Student: The target is transcription elongation factor GreA from the Terrabacteria group, possibly just one domain of it. Target sequence: MAKKIILTKEAREELNNEYRHLIDVERPEIIEKLQLARSQGDLSENADYDAARDRQAQIESRISEIESIFQNSIGAEESEDDSSKISIGCVVSFKEIETGFEGKVKIIGNIGADPMAEIPSVSNESPLGKALLGHSEGEEVNVASEEPYAIKILNFKR
Starting binder: SDEFQEAVQELFKLIMKSQARPIGIEELKKKGIEPTEENIKKEMVAFQEALLHLMIAMIKAEREARRRANQ

In silico complex, binder last:
Amino acid sequence: MAKKIILTKEAREELNNEYRHLIDVERPEIIEKLQLARSQGDLSENADYDAARDRQAQIESRISEIESIFQNSIGAEESEDDSSKISIGCVVSFKEIETGFEGKVKIIGNIGADPMAEIPSVSNESPLGKALLGHSEGEEVNVASEEPYAIKILNFKR
Amino acid sequence: SDEFQEAVQELFKLIMKSQARPIGIEELKKKGIEPTEENIKKEMVAFQEALLHLMIAMIKAEREARRRANQ
């Protein structure tokens, strides 16, 4: 019995888009809708509230299902190499240009968070993660955080 | 300075060990999101990212203060 599911690039992108939409749009919307319904009084016979609760359960179930798919899959492109470019899973050493501060981070995707690891994790959706992805050693990139800063990529490892 | 940078890094490691999980759980409660282990870990990573950016800002501020003192 196969232990990993192989996902095409297109299938992985579609799942990731659905995942982001569920988390960024649908989950917040249903939570707000339920909070409003609770503030309006008696809910014991409110069919709209019950439907919203059912929708919330569907949203959370789909999120968990997608997370399980990502945990139990590999992408076809993960076996194909561009070792010269930073990708998800890379540990990147960098230097903040203005101060000379040297840091090291691991870029994570939707899954694989280990917040207590020796090397800090950053999301691929974070300002630093976005700035690093797709770049190479020696490049200088700008991090579009609330207080922008520039870094030089020193090296990275898979 | 290197001593300042090292002190801030050690402080942030301690904050992560002691506060990241409780803060993550509290943030999920505020958002109305179920505090599954996966959701807690995501919040802890978000907190760590915020600490990283704060650390960089603190080092920049300390360097600017030293530069002004030398003028």
């Amino acid at each position: 019995m196969a232990k990993k599911i192989i996902l095409t690039k297109e299938a992985r992108e579609e799942l990731n888009n659905e995942y982001r939409h569920l988390i960024d749009v649908e989950r917040p919307e249903i939570i707000e809708k339920l909070q409003l319904a609770r503030s309006q009084g008696d809910l014991s016979e409110n069919a709209d509230y019950d439907a919203a609760r059912d929708r919330q359960a569907q949203i959370e179930s789909r999120i968990s299902e997608i997370e399980s798919i990502f945990q139990n899959s590999i992408g076809a492109e993960e076996s194909e190499d561009d070792s010269s470019k930073i990708s998800i899973g890379c540990v990147v050493s960098f230097k903040e240009i203005e101060t000379g501060f040297e840091g090291k981070v691991k870029i994570i995707g939707n899954i694989g968070a280990d917040p207590m690891a020796e090397i800090p994790s950053v999301s691929n959706e974070s300002p630093l993660g976005k700035a690093l992805l797709g770049h190479s050693e020696g490049e200088e990139v700008n991090v579009a955080s609330e207080e922008p800063y520039a870094i030089k990529i020193l090296n990275f490892k898979r | 300075s290197d001593e300042f940078q090292e002190a801030v890094q050690e402080l942030f490691k301690l904050i992560m060990k002691s506060q990241a999980r409780p803060i993550g759980i509290e943030e999920l409660k505020k958002k109305g999101i179920e505090p599954t282990e996966e959701n807690i870990k995501k919040e802890m990573v978000a907190f760590q990212e915020a600490l990283l950016h704060l650390m960089i800002a603190m080092i920049k501020a300390e360097r600017e203060a030293r530069r002004r003192a030398n003028q």
The structures are computed, and so is the direction of each binding change; no measurement has confirmed either.

Student: The first trial is I33T + R63T. In the starting design, the binder's Ile33, in a loop, packs on the target's Arg27. Arg63, on helix 2, packs on Thr99 and its side chain hydrogen-bonds to the backbone of Glu98 and Thr99. What happens without them?

Tutor: Almost nothing: the pair ranks level with the starting design, which stays the incumbent. Thr33 has no lasting target contact, and Thr63 keeps only the packing on Thr99. Perhaps the lost contacts contribute little, being at the interface's edge.

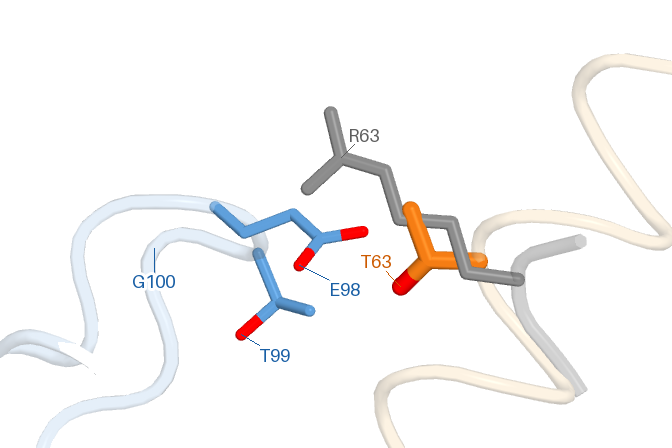
Close-up of R63T near the target's Glu98, Thr99 and Gly100, with the old side chain gray, the new one orange and target residues blue. Dashes in these pictures mark polar contacts in a single prediction; only those that persist from model to model count as bonds in the text.

Student: Next is V45A + I56F, both on helix 2. Val45 packs on the target's Ile108, Ala113, Pro115 and Ser121; Ile56 packs on Phe101 and Tyr149. Is a smaller residue at one site and an aromatic one at the other tolerated?

Tutor: The predicted effect is strongly negative, and the incumbent stays. The model gives no dependable placement, so new contacts can't be read. Alanine offers less greasy surface than valine, which may contribute, but the pair can't be separated.

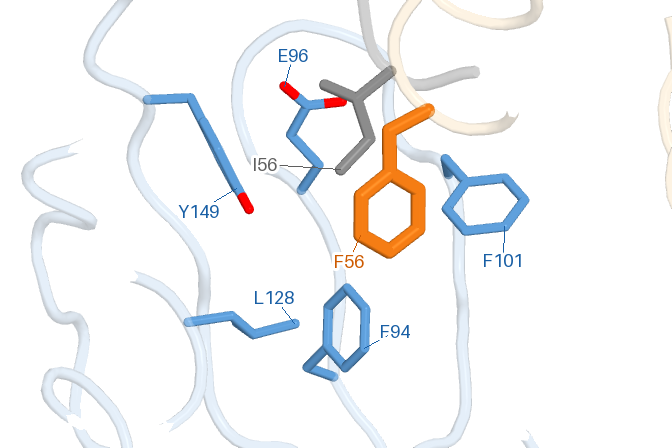
Close-up of I56F with the target's Phe94, Glu96, Phe101, Leu128 and Tyr149.

Student: Then Q9I + K60R. Gln9, on helix 1, packs on Phe101. Lys60, on helix 2, forms salt bridges with Glu96 and Glu98 and packs on Glu98 and Thr99. Arginine keeps the charge, so does the pair hold up?

Tutor: It is expected to hurt, by a clear margin though not a drastic one. The incumbent remains. The binder's placement is again uncertain, so the contacts don't explain the drop or say which substitution matters.

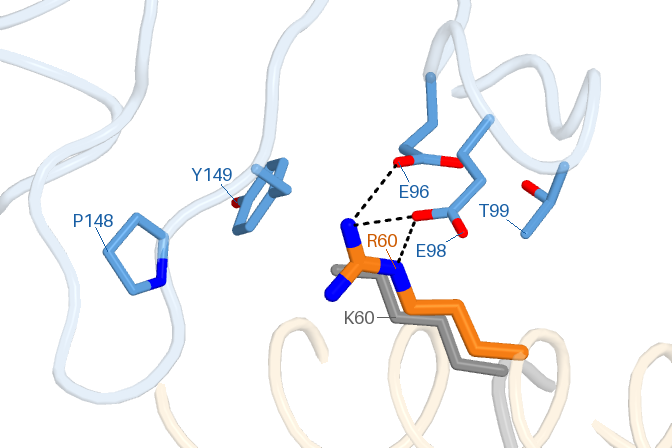
Close-up of K60R with the target's Glu96, Glu98, Thr99, Pro148 and Tyr149.

Student: What about K42L + V45K on helix 2? Lys42 hydrogen-bonds to Tyr19 and forms a salt bridge with Glu67, while Val45 has the greasy contacts you described.

Tutor: This pair ranks far lower, and the incumbent is unchanged. No trustworthy pose emerges. One likely factor is the charge that lysine brings to position 45, among largely nonpolar target residues, but the trial doesn't isolate it.

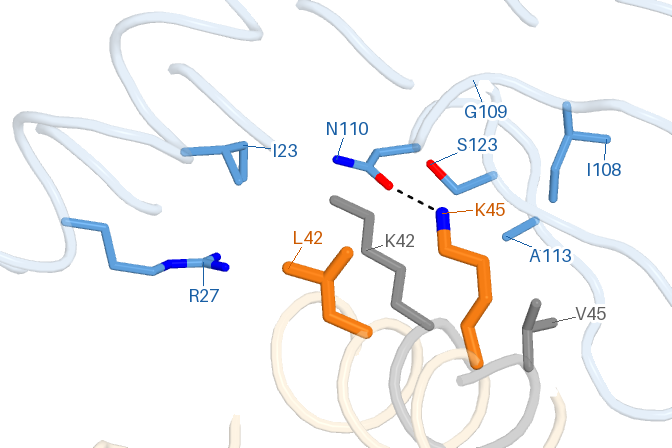
Close-up of V45K and K42L with the target's Ile23, Arg27, Ile108, Gly109, Asn110, Ala113 and Ser123.

Student: Now Q5F + E49M. Gln5, on helix 1, only grazes Phe101. Glu49, on helix 2, packs on Val122 and its side chain hydrogen-bonds to the backbone of Ser123. Would two greasier residues do better?

Tutor: No, a large loss is predicted, and the incumbent stays. The new contacts can't be read with confidence. Methionine can't replace the carboxylate's hydrogen bond, which may be part of the cost; phenylalanine's share is unknown.

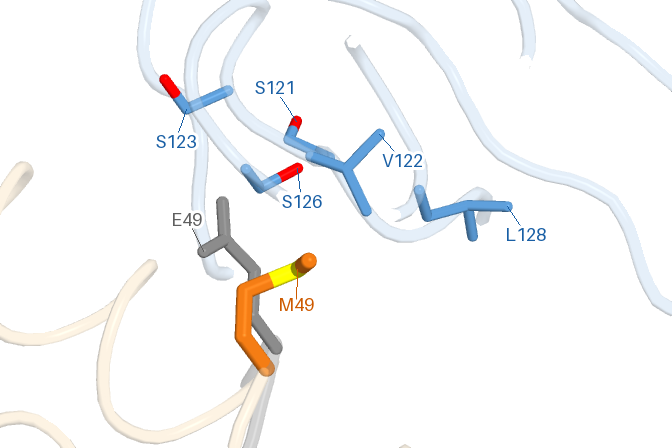
Close-up of E49M, laid onto the earlier design's pose, with the target's Ser121, Val122, Ser123, Ser126 and Leu128.

Student: K42M comes alone. It gives up the hydrogen bond to Tyr19 and the salt bridge with Glu67. Is that a bad trade?

Tutor: Here the substitution is expected to help, and K42M becomes the incumbent. Met42 packs on Ile108 and Asn110. Nearby, Glu38's side chain gains a hydrogen bond to the backbone of Gly112, and Glu49 now bonds to Ser126 instead of the backbone of Ser123. Probably an uncharged, flexible side chain suits the surface beside Ile108 better.

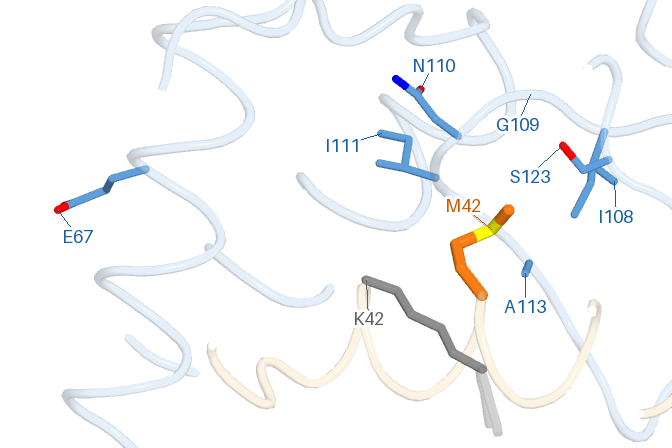
Close-up of K42M with the target's Glu67, Ile108, Gly109, Asn110, Ile111, Ala113 and Ser123.

Student: On that background, K17R + I59L. Lys17, on helix 1, has only slight contact with Met116; Ile59, on helix 2, packs on Thr99 and Phe101.

Tutor: The pair ranks higher and becomes the incumbent. Arg17 makes no stable target contact, while Leu59 touches the same two residues as isoleucine did. Arg63 keeps a hydrogen bond to the backbone of Glu98 but loses its contacts with Thr99. The contacts don't account for the gain, and neither substitution can claim it.

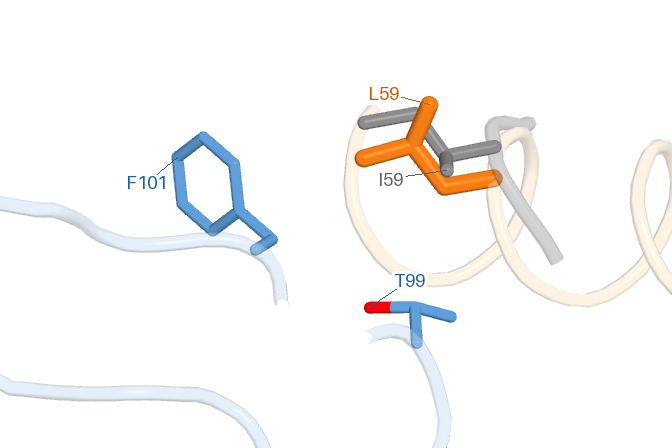
Close-up of I59L with the target's Thr99 and Phe101.

Student: H53L + L59Y follows, both on helix 2. His53 packs on Ser145 and Tyr149 and hydrogen-bonds to Tyr149. Leu59 packs on Thr99 and Phe101. Can leucine and tyrosine take over?

Tutor: The predicted effect is strongly negative, so the incumbent stands. Yet both newcomers pack on the same residues as before, and Lys13 even gains a salt bridge with Glu118. The visible loss is the hydrogen bond to Tyr149, which leucine can't make; it may matter, but tyrosine could be equally to blame.

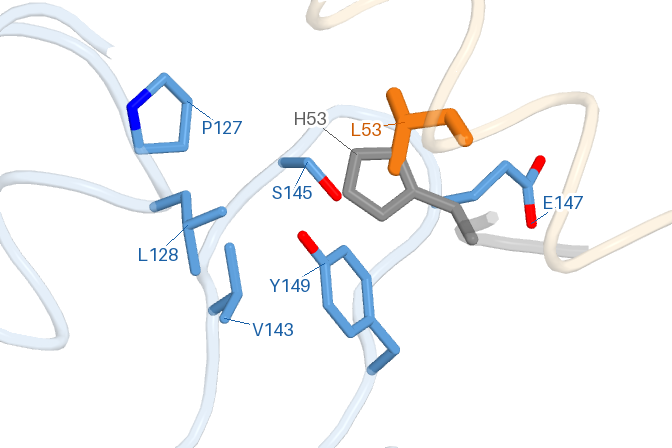
Close-up of H53L with the target's Pro127, Leu128, Val143, Ser145, Glu147 and Tyr149.

Student: K41H is a single change on helix 2, where Lys41 packs on Pro115. Does histidine serve as well?

Tutor: It ranks far lower, and the incumbent is kept. The modelled complex is too uncertain to show what His41 touches. One packing contact hardly explains so large a drop, so the cause stays open.

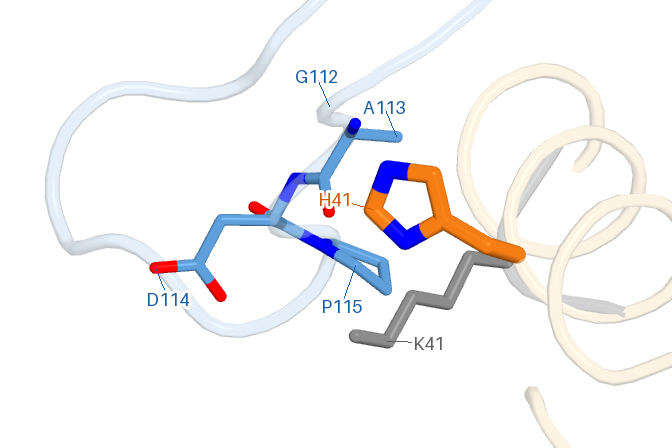
Close-up of K41H, laid onto the earlier design's pose, with the target's Gly112, Ala113, Asp114 and Pro115.

Student: Q48L + L52A, again on helix 2: Gln48 packs on Pro120, and Leu52 packs on Phe101.

Tutor: That is expected to hurt badly, leaving the incumbent in place. No reliable pose appears. Alanine has much less greasy surface to offer Phe101, a plausible reason, though Q48L is mixed in.

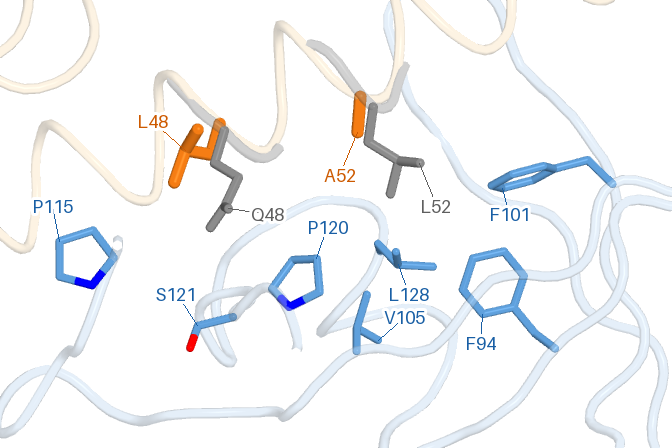
Close-up of Q48L and L52A, laid onto the earlier design's pose, with the target's Phe94, Phe101, Val105, Pro115, Pro120, Ser121 and Leu128.

Student: Q5A trims helix 1, where Gln5 now packs on Phe101. How much does that contact matter?

Tutor: Very little, by prediction: the variant ranks about even, and the incumbent stays. Ala5 has no lasting target contact, and Ile56 also loses its packing on Phe101. Gln5's contact is probably peripheral.

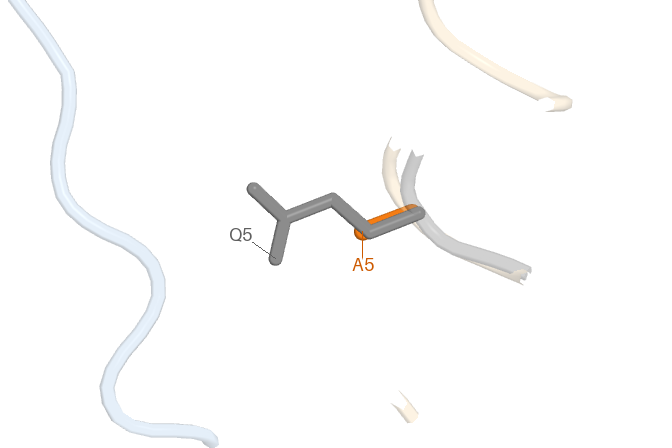
Close-up of Q5A, with the old binder laid onto the new pose and no target residue close enough to be drawn.

Student: L52E puts a charge where Leu52 packs on Phe101. What does that do on its own?

Tutor: A severe loss is predicted, and the incumbent holds. The binder can't be placed confidently. A negative charge is a poor match for a greasy aromatic ring, which is the likely reason.

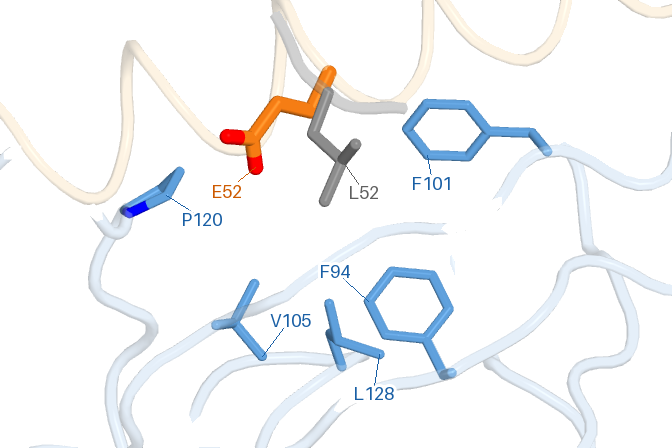
Close-up of L52E, laid onto the earlier design's pose, with the target's Phe94, Phe101, Val105, Pro120 and Leu128.

Student: L52V is gentler at the same site: still greasy, only smaller. Is it enough for Phe101?

Tutor: Apparently not. It too ranks far lower, so the incumbent remains. Val52 keeps no steady target contact, even though Gln48 gains a hydrogen bond to the backbone of Ser121 and Glu49 packs on Ser126. Valine's shorter side chain probably can't replace leucine's contact.

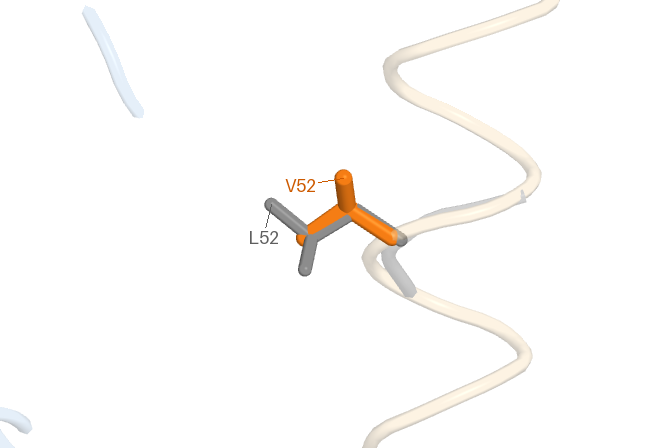
Close-up of L52V, with the old binder laid onto the new pose and no target residue close enough to be drawn.

Student: M44R + K60R adds arginines on helix 2. Met44 packs on Pro115. Lys60 has its salt bridges with Glu96 and Glu98, packs on Glu98 and Thr99, and hydrogen-bonds to the backbone of Pro148.

Tutor: The predicted effect is strongly negative; the incumbent is untouched. The binder takes up a different pose. Arg60 bridges to Glu96, Glu98 and Glu147, but Arg44 finds no steady contact. Swapping greasy methionine for a charge may be costly, though the pair leaves this unproven.

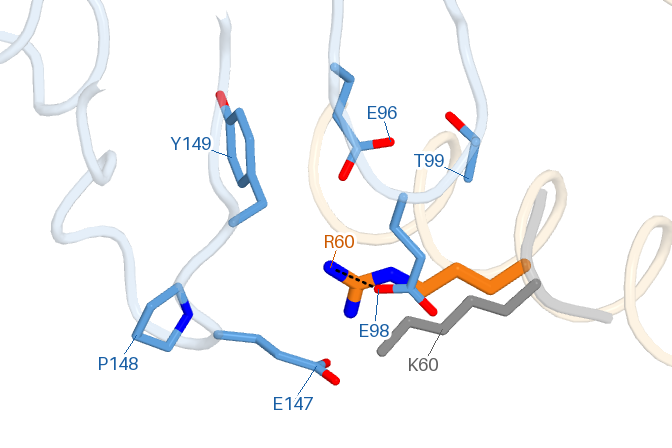
Close-up of K60R, with the old binder laid onto the new pose, and the target's Glu96, Glu98, Thr99, Glu147, Pro148 and Tyr149.

Student: Q48R tests position 48 alone, where Gln48 packs on Pro120. Does a longer, charged residue fit?

Tutor: It is expected to help, and Q48R joins the incumbent. Arg48 still packs on Pro120, and its side chain now hydrogen-bonds to the backbone of Pro115 and Ala117. Arginine's length and hydrogen-bonding capacity are the likely advantage.

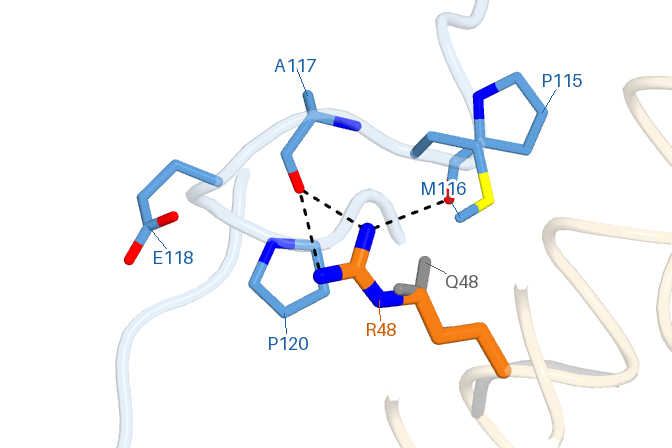
Close-up of Q48R, with the old binder laid onto the new pose, and the target's Pro115, Met116, Ala117, Glu118 and Pro120.

Student: Q5Y returns to helix 1 and the contact with Phe101. Should an aromatic partner suit an aromatic residue?

Tutor: The prediction says otherwise: it ranks far lower, and the incumbent stays. Tyr5 packs on Phe101 just as glutamine did, so the contacts don't explain the loss. Tyrosine's bulk may be hard to accommodate.

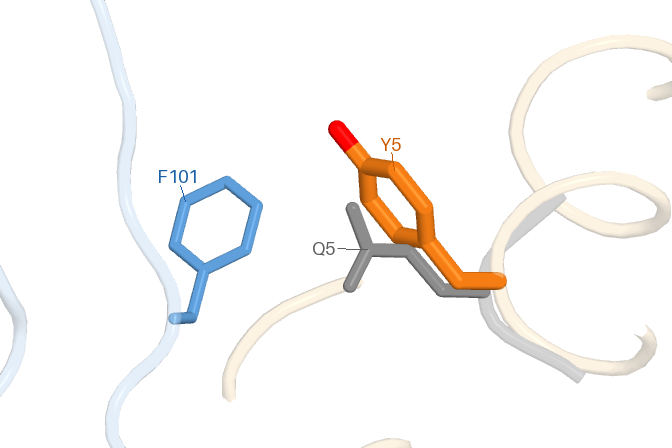
Close-up of Q5Y, with the old binder laid onto the new pose, and the target's Phe101.

Student: I56T changes one helix 2 residue that packs on Glu96, Phe101 and Tyr149. Can threonine cover them?

Tutor: It is expected to hurt severely, so the incumbent doesn't change. No dependable pose results. Threonine is smaller and more polar than isoleucine, probably a weaker match for the two aromatic residues.

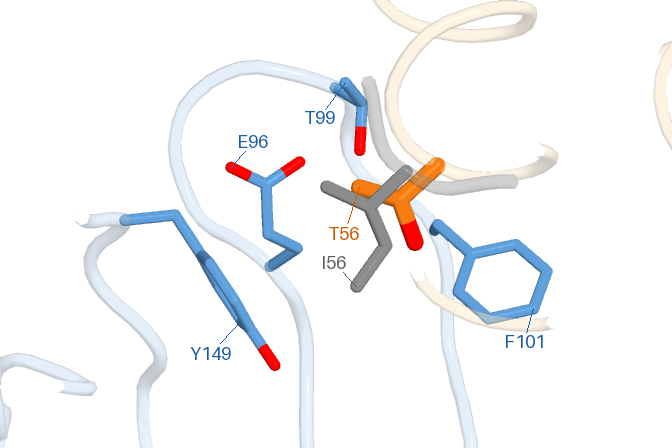
Close-up of I56T with the target's Glu96, Thr99, Phe101 and Tyr149.

Student: E38Q removes a charge on helix 2. Glu38 bridges to Arg62, packs on Ile69 and Ile111, and its side chain hydrogen-bonds to the backbone of Gly112. Its own backbone hydrogen-bonds to Glu65, whose like charge sits close by.

Tutor: The result is a near tie, and the incumbent stays. Gln38 keeps just one listed contact, a side-chain hydrogen bond to the backbone of Asn110. Losing the attraction to Arg62 may be offset by losing the repulsion from Glu65.

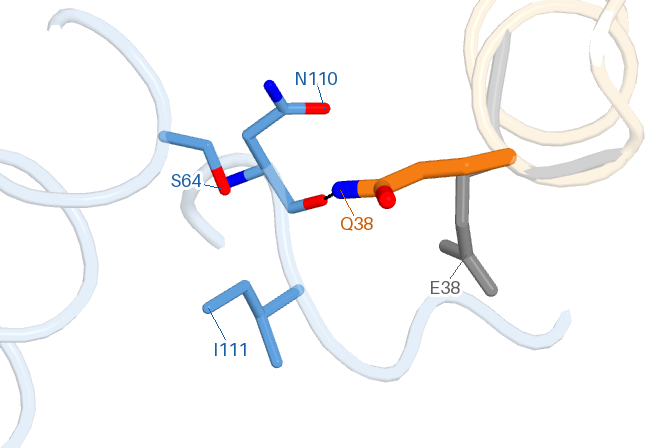
Close-up of E38Q, with the old binder laid onto the new pose, and the target's Ser64, Asn110 and Ile111.

Student: V45R + R48Y alters two helix 2 neighbors. Val45 packs on Ile108, Pro115 and Ser121; Arg48 packs on Pro120 and bonds to the backbone of Pro115 and Ala117.

Tutor: This ranks far lower, and the incumbent is retained. The pose shifts: Arg45 packs on Ile108, Ser121 and Val122, and Tyr48 on Val105, Pro120 and Val122. Arg48's backbone hydrogen bonds are gone, a likely part of the cost, but the two changes can't be told apart.

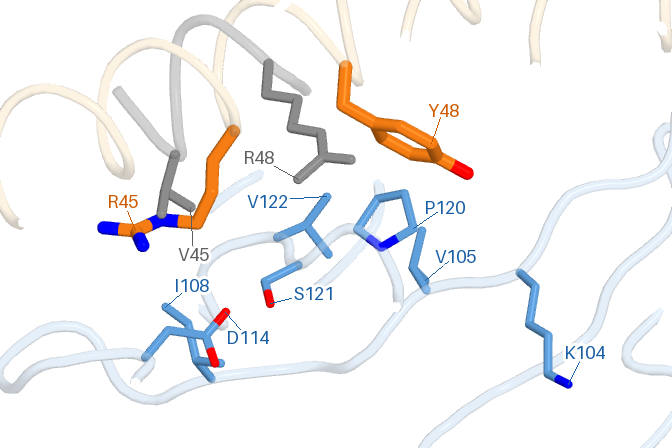
Close-up of R48Y and V45R with the target's Lys104, Val105, Ile108, Asp114, Pro120, Ser121 and Val122.

Student: So which design is best overall?

Tutor: The incumbent, carrying K17R, K42M, Q48R and I59L, is predicted to rank far above the starting design. Final binder: SDEFQEAVQELFKLIMRSQARPIGIEELKKKGIEPTEENIKMEMVAFREALLHLMIAMLKAEREARRRANQ

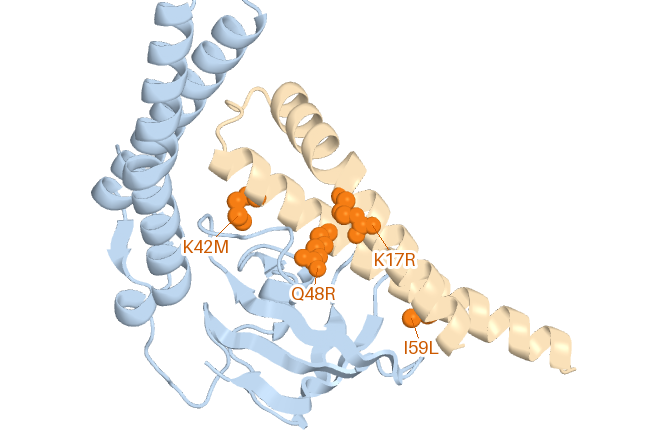
The whole final complex, with the target pale blue, the binder pale orange and the side chains that differ from the start as orange spheres.

Student: What does this target want from a binder, then?

Tutor: The predictions favor a greasy stripe along helix 2 facing Phe101. Leucine at 52 is the clearest need, since valine and glutamate each cost heavily alone. Isoleucine at 56 also matters: threonine alone is a large loss. Leucine at 59 came in with K17R, so its own merit is unproven.

Around Ile108 and Pro115, position 42 favors methionine over lysine. Keeping valine at 45 and methionine at 44 looks prudent, though their replacements were only tried in pairs. Position 41 favors lysine over histidine, for unclear reasons. At 48, a long side chain that can hydrogen-bond to the target's backbone is favored, and arginine does this.

Near Glu96 and Glu98, lysine at 60 is a sensible choice; arginine there appeared only in losing pairs. Glu49 and His53 offer hydrogen bonds worth keeping, with the same doubt. Position 38 accepts glutamate or glutamine, and position 5 tolerates alanine but not tyrosine. Above all, avoid shrinking or charging the residues that meet Phe101, and don't assume that a preserved contact means preserved binding.